# Fitting a nanobody to a bacterial methyltransferase

The surface this nanobody covered ran along a helix bearing Arg6, Ile7, Glu10 and Met14, over Lys21 and Tyr22, and into a loop around Gly24, with Gln55 nearby. It belongs to our target, bacterial methylphosphotriester-DNA--protein-cysteine S-methyltransferase.

Target sequence: MIQNERIIDEYYKMLVEKNSKYEGIFFVGVKTTGIFCRPTCPAKKPKKENCEFFQTAKEATLASYRPCKRCQPVNYSPLS

Starting nanobody: EVQLVESGGGLVQPGGSLRLSCTTSTSLSTILLMGWYRQAPGKQRELVASIFISGSTHYADSMKGRFTISRDNARNTVFLEMNNLTTEDTAVYYCNAIEYSRYRPLQEYWGQGTQVTVSS

Predicted complex (target, then binder):
Amino acid sequence: MIQNERIIDEYYKMLVEKNSKYEGIFFVGVKTTGIFCRPTCPAKKPKKENCEFFQTAKEATLASYRPCKRCQPVNYSPLS
Amino acid sequence: EVQLVESGGGLVQPGGSLRLSCTTSTSLSTILLMGWYRQAPGKQRELVASIFISGSTHYADSMKGRFTISRDNARNTVFLEMNNLTTEDTAVYYCNAIEYSRYRPLQEYWGQGTQVTVSS
């Protein structure tokens, strides 16, 4: 889990903007839903205080978050 | 492993300008965050400016408007342009980098520092 405040602030900004430059760089866990997402997820953005940021999908899973069905943040091949 | 090499420090008169450079041993495409910190004698090291891979910049409030951070990906270099310098800007300036890798935790690296002295 990312704990550097300047990185958290940047990741939240990129999440709000749905900036694809950060695709694969971070994942956001939403405490209120228990779901983790990609930066570009089309779902409604959470409040910052409800966000945790992870470097990998594996970290988010180990923290007991489930992958979002809308954005499929686990490394997904179209053939799987 | 990222090596950081600072240059551009030196002696300058009040009101003058300096441009610090920090060159990385790796492509800036793997560097999530570059920053400049400074430490004056008897003071704690403080953030001066930082720039993310996205181009987003942050400045300490006291440096806003006088200092500009930028990155040149082709040269693997981050710059700090310092203008209208005062004696209170005298410090050792350190380059800092946070490297991103999907296989490792974020890694932080520091340069050895470059002295900036503002004196008449």

All structures and binding outcomes here were computer predictions, not measurements. Each candidate was built on the template, meaning the best design so far, and compared with it. Numbering is sequential along each chain, without an antibody scheme. From here on, residues are the nanobody's unless marked as the target's.

## CDR1, CDR2 and the tyrosines of CDR3

The verdict on L32F, L33T and F52S was sharply reduced predicted binding. Leu32 had nestled against target Ile7, Tyr11 and Tyr22, and Phe52 against target Ile7 and Glu10, while Leu33 grazed target Arg6. The candidate could not be placed reliably, perhaps because that hydrophobic fit was disturbed.

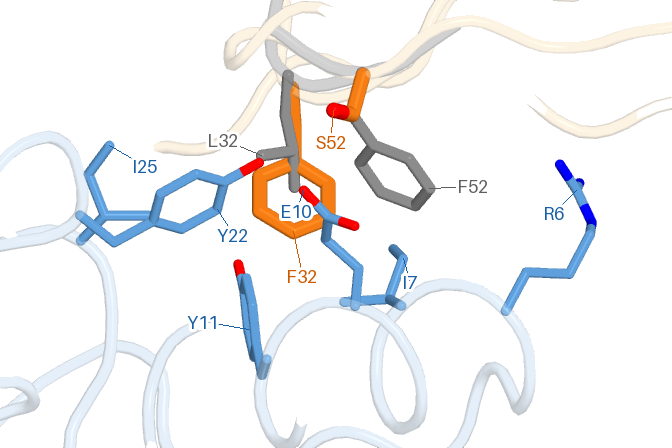
L32F and F52S overlaid on the template's pose near target Ile7 and Tyr11, with old side chains gray, new ones orange and target residues blue. Each close-up shows one of several predicted models, with close polar atoms joined by dashes; the text goes by what most predictions agree on, which may be fewer bonds.

Honestly, the Y103F mutant looked like a wash in the prediction. Tyr103 had no lasting partner, and removing its hydroxyl let the ring rest on target Leu79 without evident benefit.

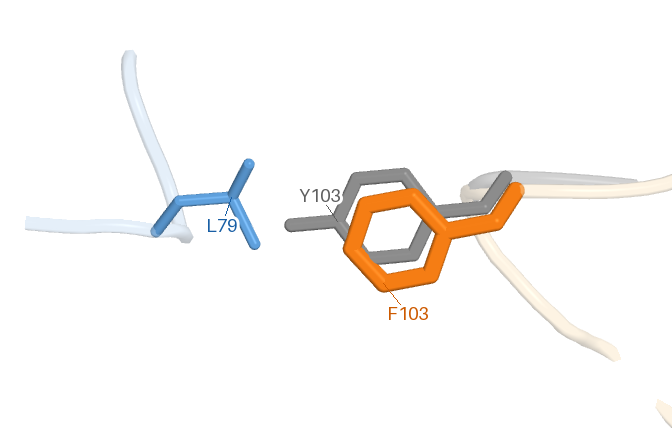
Y103F beside target Leu79.

In silico, the Y100V variant's affinity declined relative to the template. Tyr100 had hydrogen-bonded to the backbone of target Gly24 and leaned on target Ile25. Short, nonpolar valine probably could not stand in, though its complex was too uncertain to interpret.

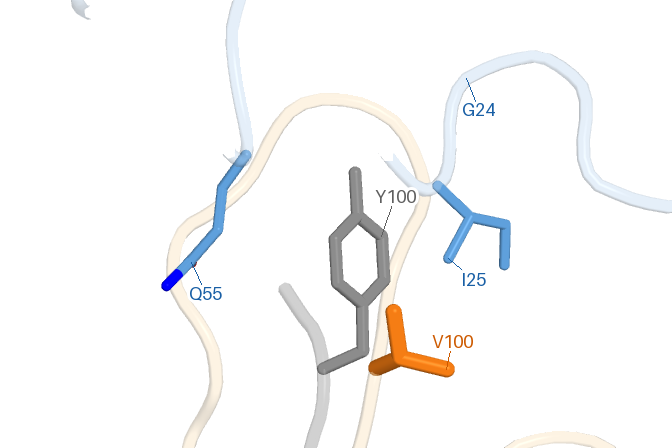
Y100V near target Gly24, Ile25 and Gln55.

## Around target Glu10 and Gln55

Carrying L33E and S54T, the binder was about unchanged in predicted binding. Glu33 in CDR1 formed a salt bridge with target Arg6, which lost its hydrogen bond to Ser50. In CDR2, Thr54 kept serine's bond to target Glu10 but lost touch with target Met14. Gains and losses may have cancelled.

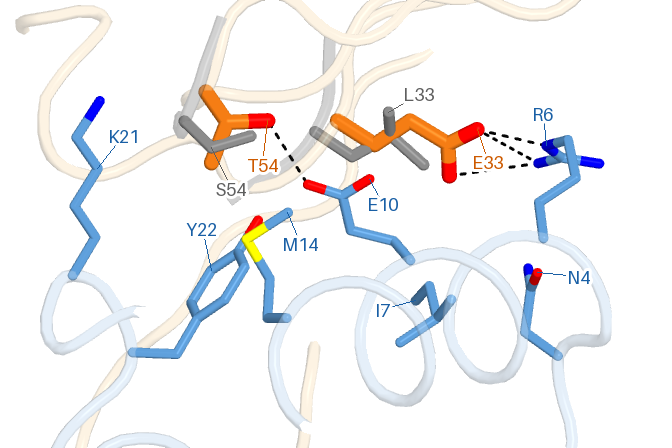
L33E and S54T with target Arg6, Glu10 and Tyr22.

Modelled with the target, the S54P and S101Y candidate seemed no different as a binder. Proline, lacking a hydroxyl, gave up the bond to target Glu10, but the backbone of Ser56 made one, possibly compensating. Tyr101 held target Gln55 through its backbone, just as serine had.

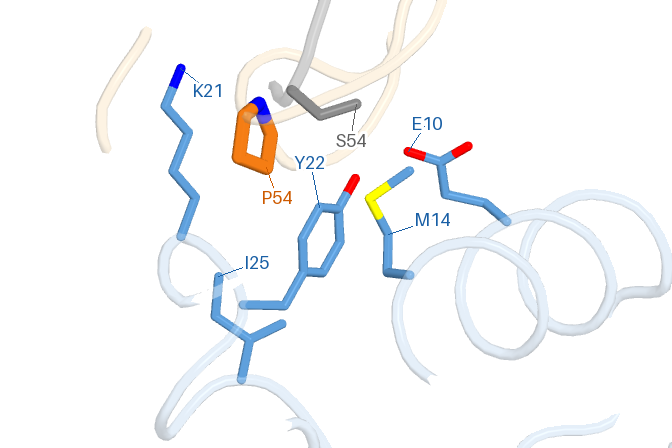
S54P near target Glu10, Met14 and Tyr22.

For L32I and S54Q, the computed verdict was much weaker binding, with no dependable arrangement of the complex. Isoleucine branches closer to the backbone than leucine and may have fitted poorly against target Ile7, Tyr11 and Tyr22, but the longer Gln54 could also have been responsible.

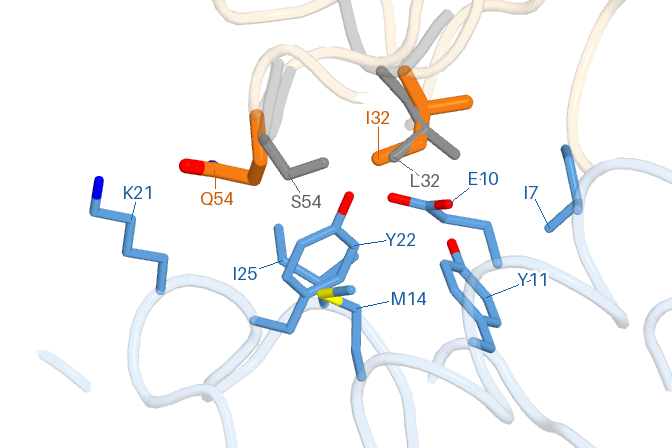
L32I and S54Q among target Ile7, Glu10, Tyr11 and Tyr22.

The S54I and L106N mutant looked like a predicted draw. Ile54 lost the bond to target Glu10 and lay against target Met14, Lys21 and Tyr22. In CDR3, Asn106 replaced leucine's backbone bond and packing at target Gln55 with a side-chain hydrogen bond.

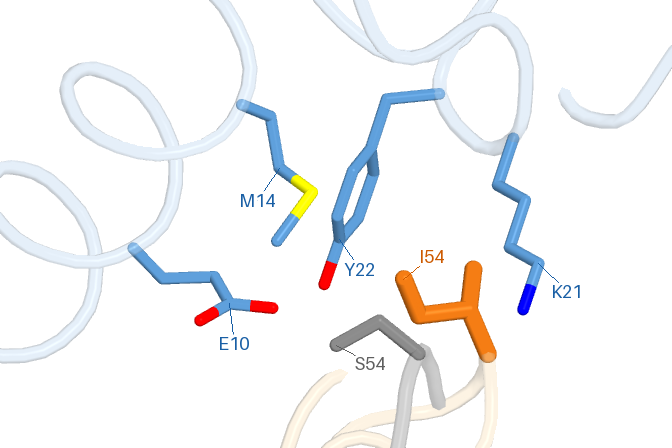
S54I beside target Met14, Lys21 and Tyr22.

With S101N and R104V, computed affinity was on par with the template. Both CDR3 positions bonded to target Gln55 through their backbones before and after, which probably made the side chains interchangeable here.

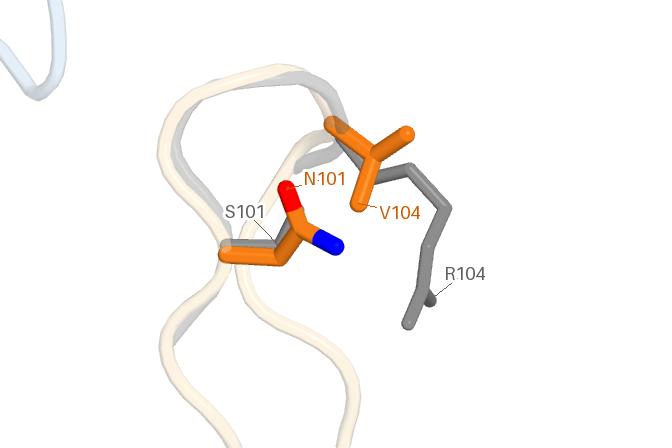
S101N and R104V, with no target residue near enough to draw.

## The target's Arg6 helix and the CDR3 edge

With F52N and I53F in CDR2, the binder was impaired in predicted binding. Asn52 hydrogen-bonded to target Glu10 but abandoned target Ile7, while Phe53 only brushed target Tyr22, where isoleucine had sat. Ser54 also lost its bond to target Glu10. New polar contacts apparently could not repay these losses.

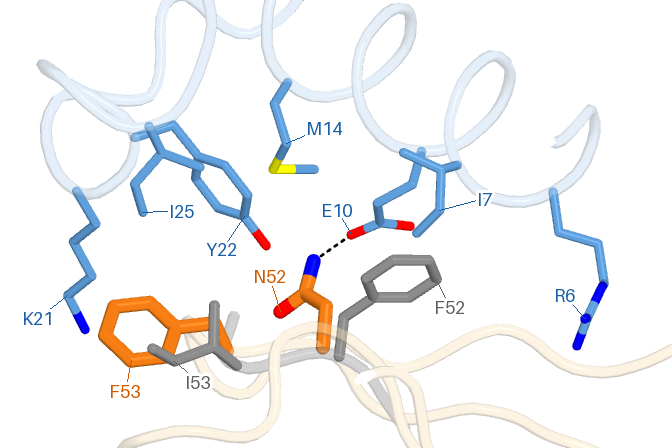
F52N and I53F near target Ile7, Glu10 and Tyr22.

The L33E variant, modelled in complex, seemed a stronger binder. A leucine that scarcely reached target Arg6 became a carboxylate paired with its positive charge. Phe52 also settled against that arginine, although Ser50's bond to it disappeared. This suggested that S54T had masked the benefit in the earlier pairing. L33E became the template.

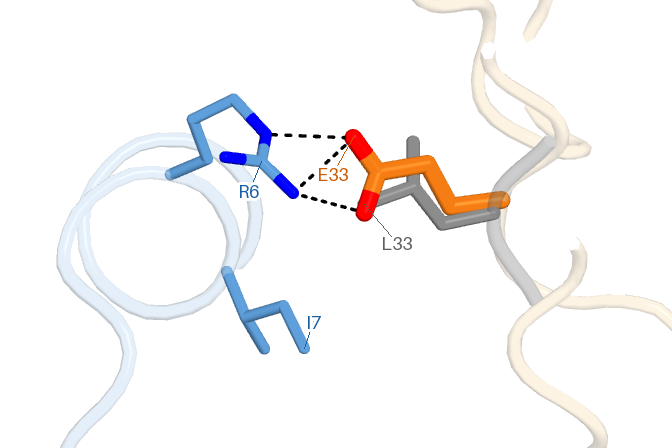
L33E beside target Arg6 and Ile7.

The verdict on L32F, Y100N and S101A was reduced predicted binding. Phe32 spread along the target helix but left target Tyr22, as did Ser54. Asn100 traded the bond to target Gly24 for bonds to target Tyr11 and Ile25, and Ala101 released target Gln55. Uncovering the target's Tyr22 may have contributed.

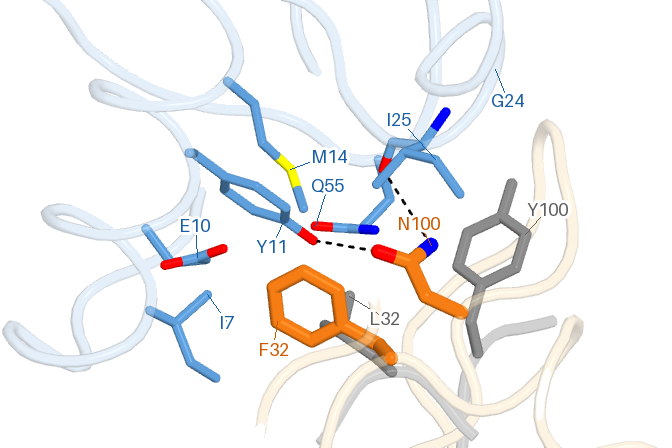
L32F and Y100N among target Tyr11, Met14 and Ile25.

Frankly, the R102L, R104N and L106I mutant looked like a big step backward in the prediction. Leu102 found target Pro78, but positions 101, 104 and 106 all lost their backbone bonds to target Gln55. Side chains can shape a loop even when its backbone makes the contacts, and that may have mattered here.

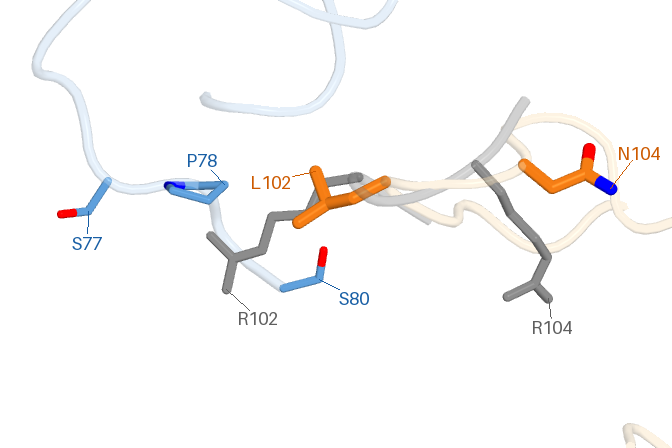
R102L and R104N near target Ser77, Pro78 and Ser80.

## CDR2 and the target's charged side chains

In silico, the affinity of the S50E, S56R and S101T candidate fell far below the template's. Glu50 and Arg56 formed salt bridges with target Arg6 and Glu10, respectively, and Thr101 kept its backbone bond. However, Arg56 put positive charge beside target Lys13, formerly serine's hydrogen-bond partner, and Leu47 and Phe52 lost packing on the helix. Those costs plausibly outweighed the bridges.

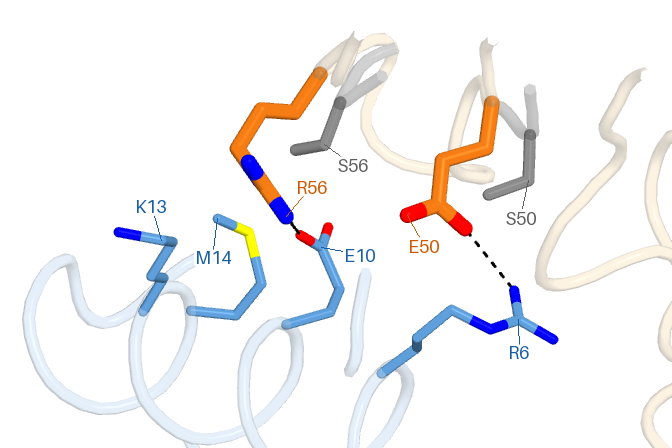
S50E and S56R with target Arg6, Glu10 and Lys13.

Carrying I53E, S54T and S56T, the binder improved in predicted binding. Where isoleucine had simply rested on target Tyr22, Glu53 added a hydrogen bond to it and a salt bridge with target Lys21. Both threonines preserved the serines' hydrogen bonds. The nanobody also shifted, bringing Arg102 to the backbone of target Glu23 while Tyr100 and Ser101 lost their bonds. No single substitution could claim the gain, and all three joined the template.

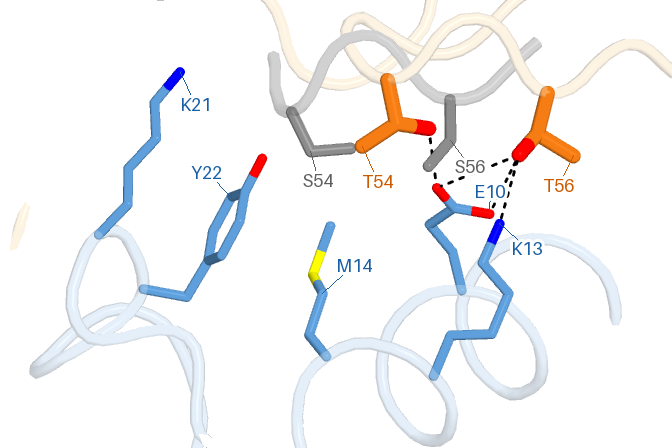
S54T and S56T near target Glu10, Lys13 and Met14.

## The target's Lys21 to Ile25 stretch

Modelled on the target, the Y100F, Y103H and L106D variant seemed a weaker binder. Phe100 lost contact with target Tyr22. His103 retained a backbone bond to target Gly24, but not tyrosine's reach to target Tyr76 and Leu79. Asp106's hydrogen bonds to target Tyr11 and Gln55 apparently did not offset the lost ring contacts.

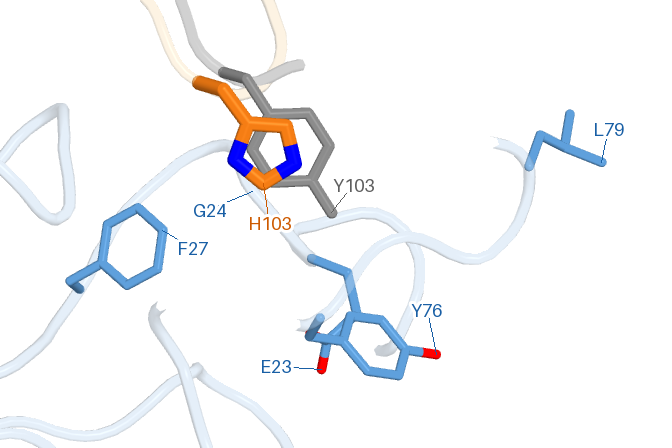
Y103H near target Gly24, Tyr76 and Leu79.

The predicted verdict on F52N, Y100I and S101N was greatly reduced binding, and no trustworthy complex emerged. Ser101 had contributed little contact, so the likelier cause was removing two rings: Phe52 from the target helix and Tyr100 from target Tyr22 and Ile25.

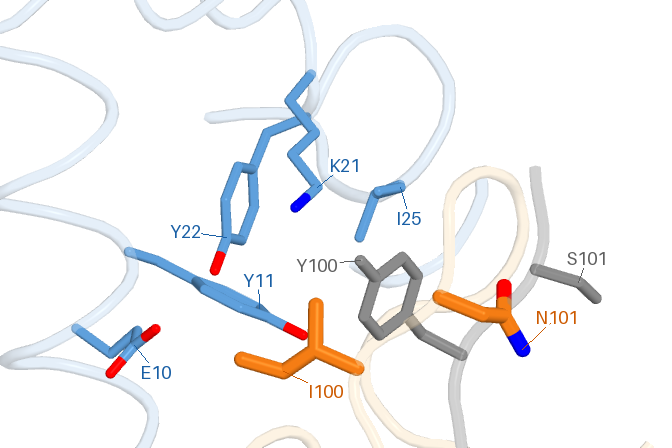
Y100I and S101N near target Tyr22 and Ile25.

The I31L and Y103F mutant looked like an improvement in the prediction. Phe103 kept the backbone bond to target Gly24 and lay against target Tyr76, Ser77 and Pro78, while Leu32 regained target Tyr22 and Tyr100 bonded to target Lys21. Y103F alone had been neutral earlier, so the shifted pose may have suited a less polar ring. Position 31 in CDR1 made no stable contact either way, but could have acted indirectly. Both substitutions entered the template.

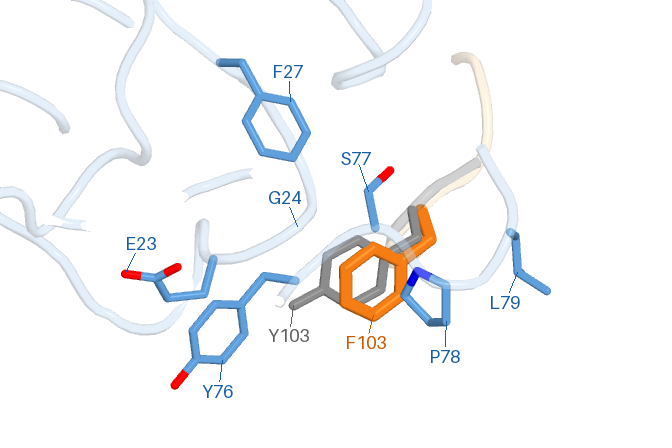
Y103F among target Gly24, Tyr76, Ser77 and Pro78.

With E53I and S101D, computed affinity dropped steeply relative to the template. Ile53 could keep neither the salt bridge to target Lys21 nor the bond to target Tyr22. The nanobody moved, and although Asp101's backbone reached target Gln55, Leu32 and Tyr100 came off target Tyr22. This pointed toward Glu53 without isolating it.

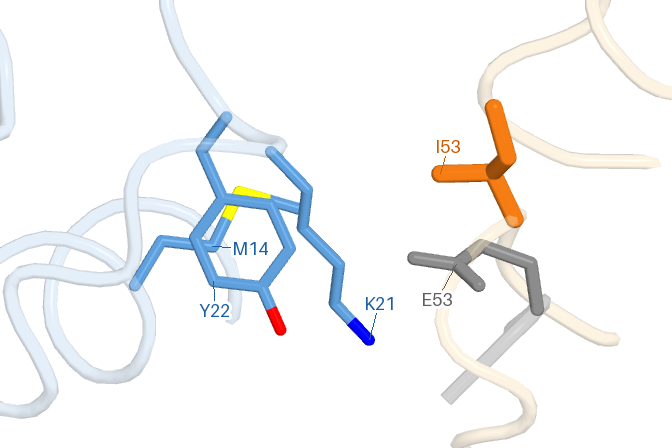
E53I near target Met14, Lys21 and Tyr22.

Carrying E33L, T54S and R102E, the binder was severely impaired in predicted binding, and its placement was unresolved. The substitutions removed the charge partner of target Arg6 and put an acid where Arg102 had met target Glu23. Either could have hurt, and the share due to Ser54 was unclear.

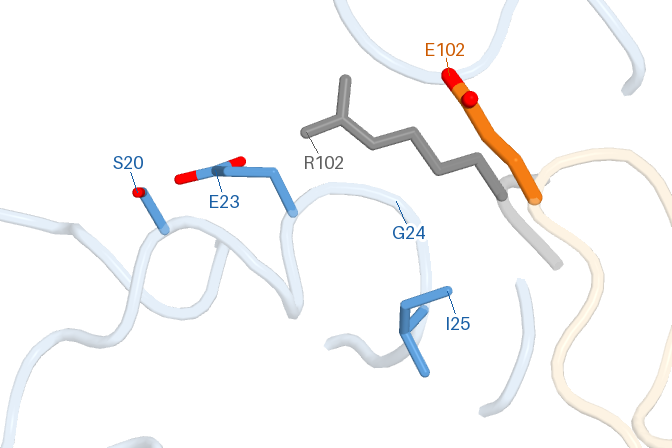
R102E overlaid on the template's pose near target Glu23 and Gly24.

## The whole interface

The best design carried I31L, L33E, I53E, S54T, S56T and Y103F. It was predicted to bind far better than the starting nanobody, with a confidently modelled interface.

Final nanobody: EVQLVESGGGLVQPGGSLRLSCTTSTSLSTLLEMGWYRQAPGKQRELVASIFETGTTHYADSMKGRFTISRDNARNTVFLEMNNLTTEDTAVYYCNAIEYSRFRPLQEYWGQGTQVTVSS

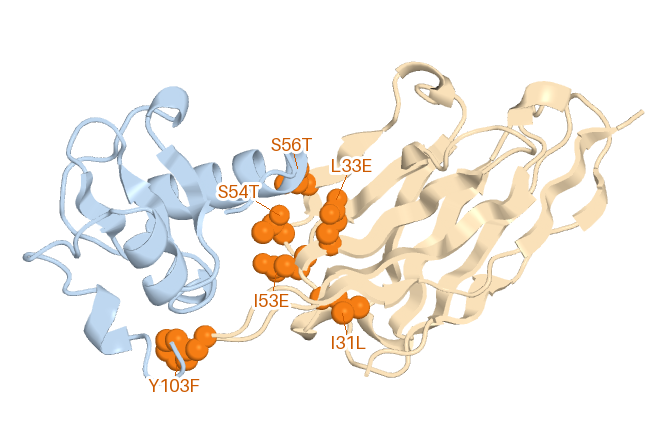
The final complex, with the target pale blue, the nanobody pale orange and side chains changed from the start as orange spheres.

The predictions favored acids facing the target's positive charges: Glu33 at target Arg6, the one gain traced to a single substitution, and probably Glu53 at target Lys21. They also favored Leu32 and Phe52 against the helix, and a small hydroxyl side chain at 56 for target Glu10 and Lys13. Position 54 was more tolerant. In CDR3, they favored Tyr100 against target Tyr22 and Ile25, Arg102 by target Glu23, Phe103 toward target Tyr76, and a backbone hold on target Gln55 from Leu106.

They disfavored candidates that reshaped Leu32, removed the rings at 52 or 100, crowded target Lys13 with positive charge, or pulled CDR3 off target Gln55, though most of that evidence came from combined substitutions. Added salt bridges were no guarantee of better predicted binding when the packing around them was lost.